Student: What surface of the target does this antibody Fv cover? The target is large ribosomal subunit protein eL38 from Panagrolaimus.

Target sequence: MCKSRISNMPREVKEVKEFLILSRRKDAKYVTVKQNPDNVKFKLRCSKCLHTLVLKDKEKAGKFQSSLPKTLSIRYLK

Starting design: VH: QVQLKESGPGLVAPSQSLSITCTVSGLSSTGYNMNWVRQPPGKGLEWLGMIDSNGDTLYNSTLKSRLSISKDNSKSQIFLKMNSLQTIDDARYYCVRVRVLQMLEMYWGQGTLVTVSA VL: QAVVTQESALTTSPGETVTLTCRSSTGAVAESNNVNWVQEKPDHLFTGLIGAAGNRVPGVPARFSGSLIGDKAALTITGAQTEDEAIYFCALSYGHRWVFGGGTKLTVL

Tutor: It covers the helix from K58 to S67, the loop around K70 and the final strand around Y76, with Q35 on another strand. Numbering runs sequentially along each chain. Binder residues carry VH or VL, and bare numbers belong to the target. All structures and binding outcomes here are computed, with nothing measured. Each candidate is compared with the reference, the best design so far.

Student: Does VH L101F make this a better binder?

Tutor: No, it is predicted to be worse. The leucine in CDR-H3 rests against A61 and G62 on the helix. Phenylalanine yields no reliable pose, so I can only suspect that a rigid ring fits there less easily.

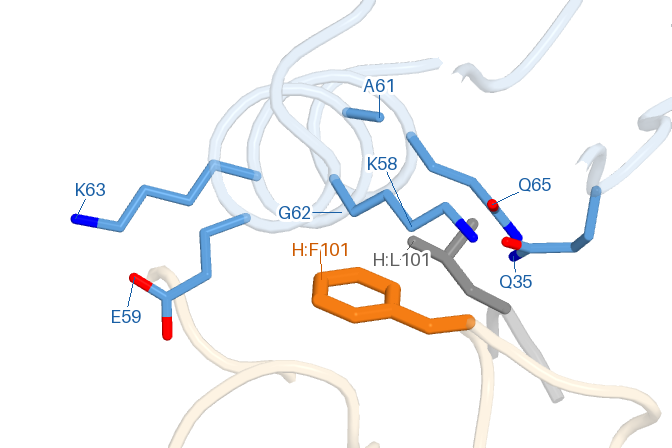
VH L101F near target A61 and G62, with the old side chain gray, the new one orange and target residues blue. In every panel, a dashed line is a polar contact in that particular model; the discussion ignores those that don't recur across predictions.

Student: Tell me plainly whether VH G31R + VL N34F helps or harms.

Tutor: It harms predicted binding badly. VH G31 in CDR-H1 only grazes G62, while VL N34 in CDR-L1 hydrogen-bonds to the I74 backbone and lies against Y76. Phenylalanine cannot make that side-chain bond, and arginine adds much bulk. Without a dependable pose, neither can be singled out.

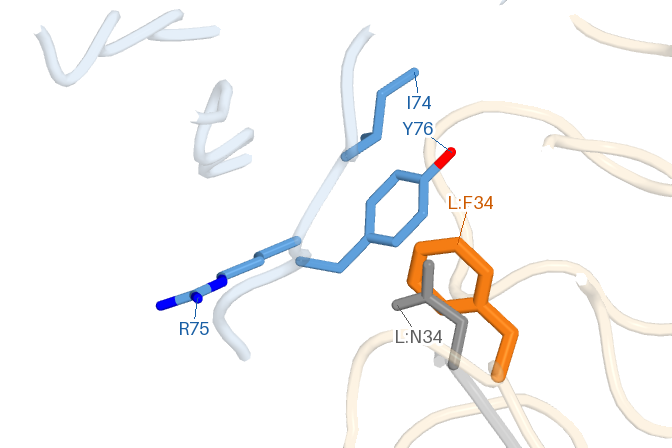
VL N34F with target I74, R75 and Y76.

Student: With VH V100I, would the binder hold on more firmly?

Tutor: Yes, more firmly in the model. This CDR-H3 valine leans on Q65, and its backbone bonds to Y76. Isoleucine keeps both and adds a backbone hydrogen bond to Q65, so perhaps it seats the loop better between helix and strand. It joins the reference.

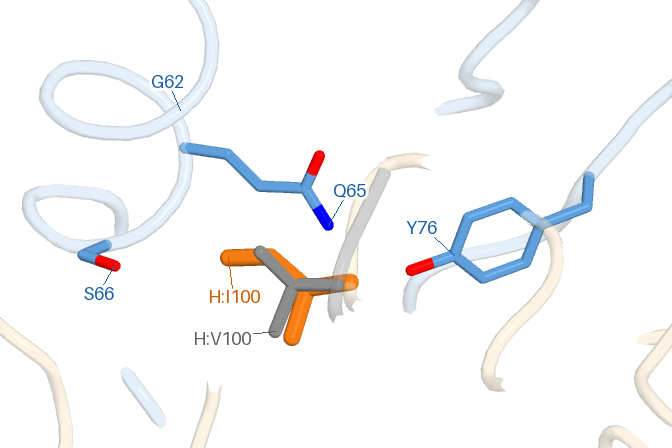
VH V100I with target G62, Q65, S66 and Y76.

Student: Does VL A52L raise, lower or preserve binding?

Tutor: It sharply lowers predicted binding. The alanine in CDR-L2 sits against Y76, and the leucine version cannot be placed with confidence. There is probably too little room beside that ring for a branched side chain.

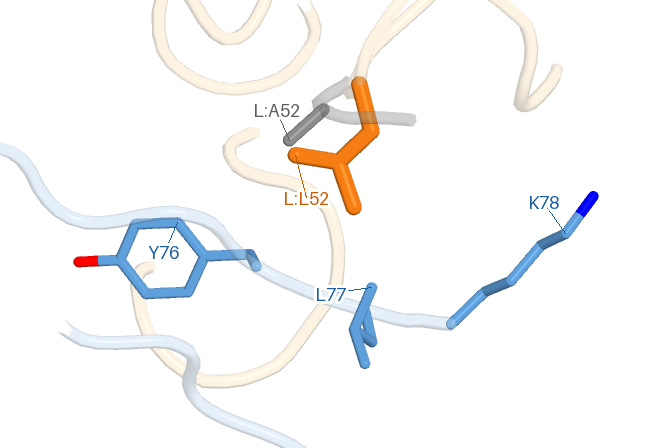
VL A52L with target Y76, L77 and K78.

Student: Is binding lower or higher after VH N54D + VH L58Y?

Tutor: Much lower, by prediction. In CDR-H2, VH N54 hydrogen-bonds to S67 and VH L58 lies along K70. Aspartate swaps its bond for a salt bridge with K70, which the tyrosine hardly reaches. VH S29 and VH T30 also lose their bonds to E59. The new charge pair seems not to repay a looser grip on the helix, though either change could be responsible.

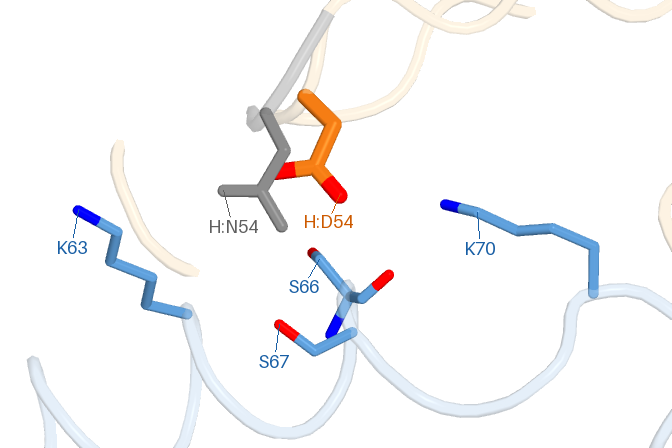
VH N54D with target K63, S66, S67 and K70.

Student: Does VH N54V alone make a better binder?

Tutor: No, a worse one in the prediction. Valine touches K63 and S66 but has no polar group to offer S67. That suggests this polar stretch of helix values a hydrogen bond above extra nonpolar contact.

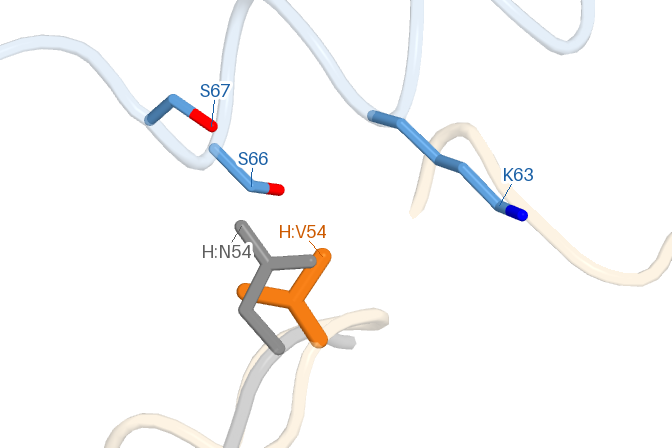
VH N54V with target K63, S66 and S67.

Student: Does VH M103H help or harm?

Tutor: It helps predicted binding. The CDR-H3 methionine stretches across Y76, L77 and K78. Histidine stays against Y76 and trades the other packing for a hydrogen bond to the L77 backbone. A strand's exposed backbone offers polar partners, which plausibly suits the ring's nitrogens. The reference now carries VH V100I + VH M103H.

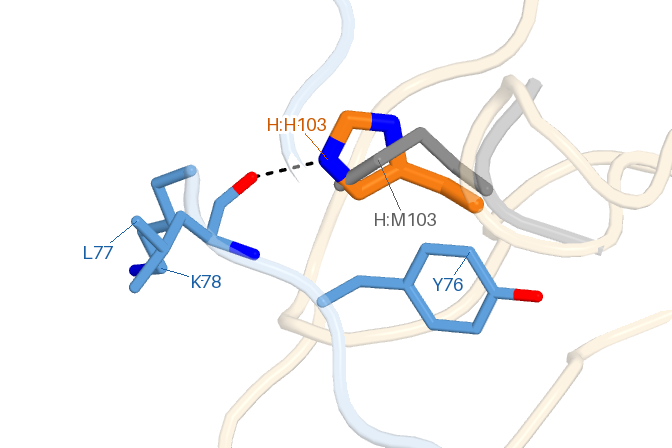
VH M103H with target Y76, L77 and K78.

Student: Would VH I100Q + VL H96R give a firmer hold?

Tutor: No, the modelled hold is about as firm as before. Glutamine retains the backbone bonds to Q65 and Y76 and adds bonds to S66 and the G62 backbone. In CDR-L3, the histidine rests on K70; arginine also reaches I74 and bonds to the backbones of P69 and L72. However, the VH D52 salt bridge with K70 and the VH Q102 bond to Q35 disappear. Gains and losses may cancel, and the reference stays.

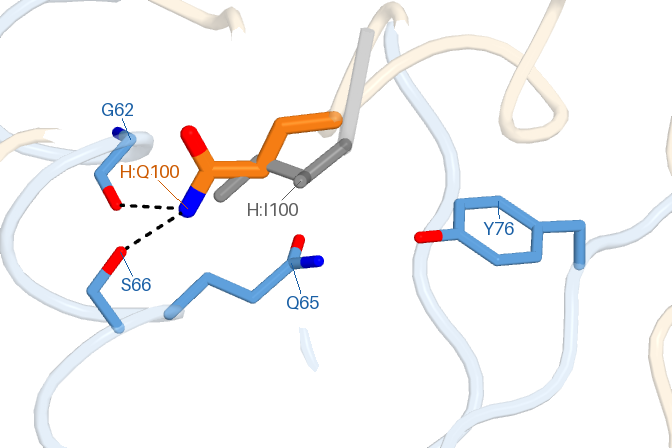
VH I100Q with target G62, Q65, S66 and Y76.

Student: Does VH Q102P raise, lower or preserve binding?

Tutor: It lowers it, according to the model. The CDR-H3 glutamine both touches and hydrogen-bonds to Q35, whereas proline only touches it. VH I100 also loses its backbone bond to Q65, and VH T30 its packing against E59. Those losses may be the cost in this setting.

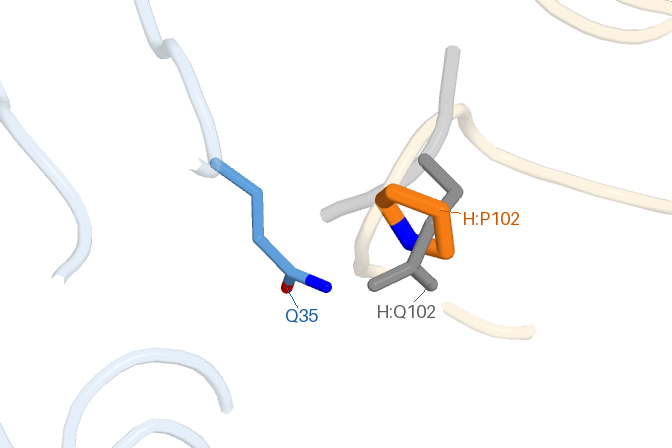
VH Q102P with target Q35.

Student: Is binding lower or higher after VH L104F?

Tutor: Far lower, as computed. The CDR-H3 leucine meets Y76, and phenylalanine meets I74 as well. VH M50 and VH D56 pick up K70, and VL H96 picks up I74, while VH Q102 loses its bond to Q35. The contacts don't explain so large a drop, although the ring may be shifting the whole fit.

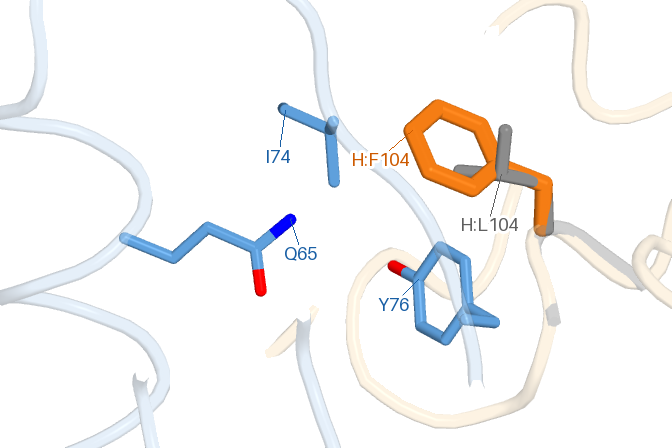
VH L104F with target Q65, I74 and Y76.

Student: Does VH G31N + VL N34F improve the binder?

Tutor: No, it is predicted to be much worse, with no trustworthy pose. The glycine's glancing contact with G62 and the asparagine's hold on I74 and Y76 are again at stake. VL N34F is common to both pairs, but so is losing the glycine, so the cause remains open.

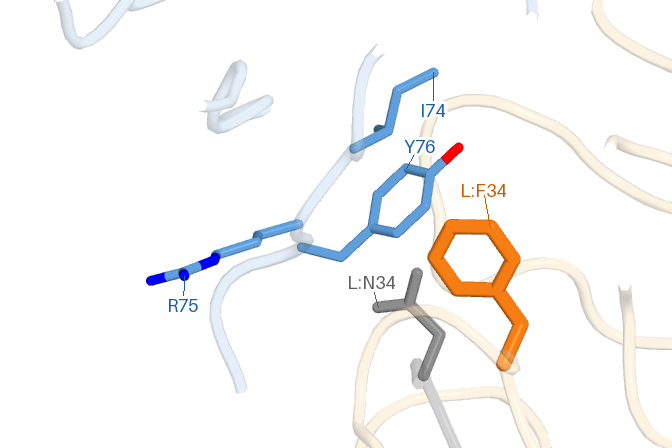
VL N34F with target I74, R75 and Y76.

Student: Does VH I100S help or harm?

Tutor: Neither, really, in the prediction. Serine gives up isoleucine's packing on G62 and Q65, hydrogen-bonds to Q65 and keeps the backbone bonds to Q65 and Y76. VH S53 and VH N54 also gain contacts with the helix. Isoleucine, glutamine and serine share those backbone bonds, so loop placement may matter more than side-chain type. Isoleucine stays.

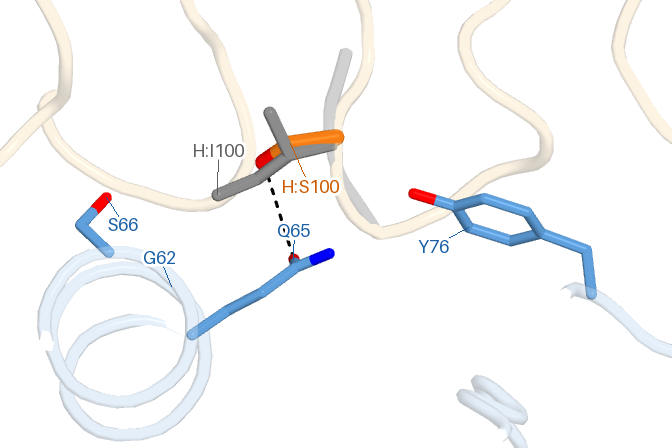
VH I100S with target G62, Q65, S66 and Y76.

Student: With VH N54L + VH Q102T, would the binder hold more firmly?

Tutor: No, it is expected to hold far less firmly. Leucine replaces hydrogen bonds to S67 and the K63 backbone with packing along the helix, and threonine touches Q35 without bonding. VH H103 also loses its bond to L77, and VH L104 its contact with Y76. This echoes the valine result at VH 54, but the blame cannot be divided.

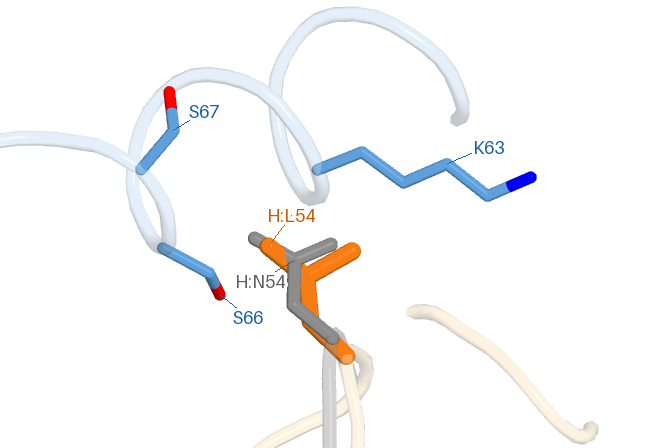
VH N54L with target K63, S66 and S67.

Student: Does VH Q102P + VL G95K raise, lower or preserve binding?

Tutor: It raises predicted binding. Proline again touches Q35 without the hydrogen bond, and VH I100 again loses its backbone bond to Q65. The CDR-L3 glycine only brushes K70, and lysine merely brushes K70, T71 and S73. But neighboring VL H96 gains packing on I74 and a bond to the L72 backbone, and VL A53 gains Y76. Since proline alone does worse against the same reference, the lysine makes the difference, perhaps by repositioning its loop. Both changes enter the reference.

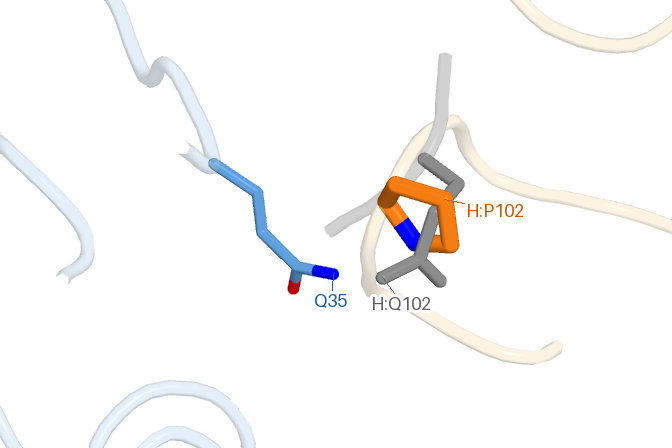
VH Q102P with target Q35.

Student: Is binding lower or higher after VL Y94H?

Tutor: Much lower in the model. Neither residue at this CDR-L3 position has a lasting contact with the target. Yet VL H96 loses its bond to L72, and VL A53 its contact with K78. I infer that the tyrosine supports the binding loops from behind.

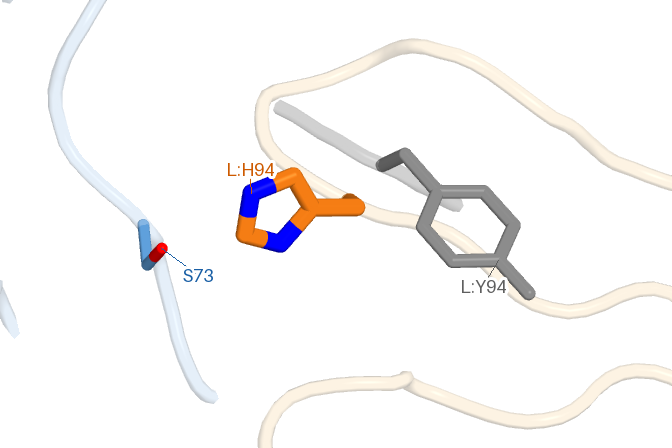
VL Y94H with target S73.

Student: Does VH L101Y + VL N34I make a better binder?

Tutor: No, a far worse one by prediction. The leucine nestles among V33, V40, A61 and G62; tyrosine keeps all but V33 and reaches K58. Isoleucine touches I74 and Y76 but lacks asparagine's bond to the I74 backbone. VH I100 regains its backbone bond to Q65, to no net benefit. Either the ring or the missing bond could account for the drop.

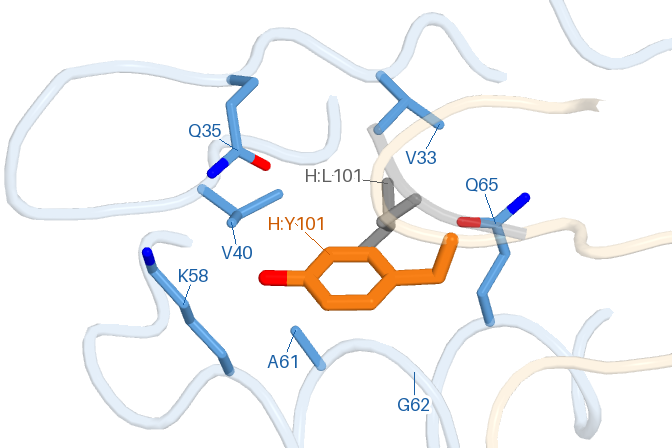
VH L101Y with target V33, V40, K58, A61 and G62.

Student: That is the last candidate. Which design comes out best?

Tutor: The one carrying VH V100I + VH Q102P + VH M103H + VL G95K. It is predicted to bind far better than the start, with a confidently modelled interface.

Final design: VH: QVQLKESGPGLVAPSQSLSITCTVSGLSSTGYNMNWVRQPPGKGLEWLGMIDSNGDTLYNSTLKSRLSISKDNSKSQIFLKMNSLQTIDDARYYCVRVRILPHLEMYWGQGTLVTVSA VL: QAVVTQESALTTSPGETVTLTCRSSTGAVAESNNVNWVQEKPDHLFTGLIGAAGNRVPGVPARFSGSLIGDKAALTITGAQTEDEAIYFCALSYKHRWVFGGGTKLTVL

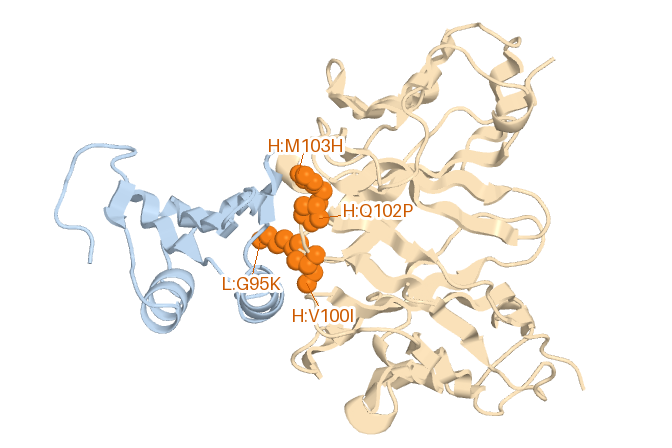
The whole final complex, with the target pale blue, the binder pale orange and side chains that differ from the start as orange spheres.

Student: So what does this target want from a binder?

Tutor: The predictions favor a close fit around Y76 and hydrogen bonds to the backbone nearby. That means small VL A52 and aliphatic VH L104 against the ring, with VH H103 bonding to L77, VL N34 to I74 and VL H96 to L72. VH 100 bonds to Y76 through its own backbone and accepts isoleucine or serine about equally.

Along the helix, they favor polar partners, VH N54 for S67 and VH S29 for E59, while VH L101 fills the nonpolar patch by A61. K70 is held by acidic VH D52 and nonpolar VH L58. In CDR-L3, keep VL Y94 despite its lack of steady contact, and retain VL K95 when using VH P102.

They argue against extra bulk at VL 52, aromatic rings at VH 101 and VH 104, and nonpolar residues at VH 54. Replacing VL N34 or VH G31 also looks risky, though those changes appear only in pairs. Added contacts alone do not ensure better predicted binding.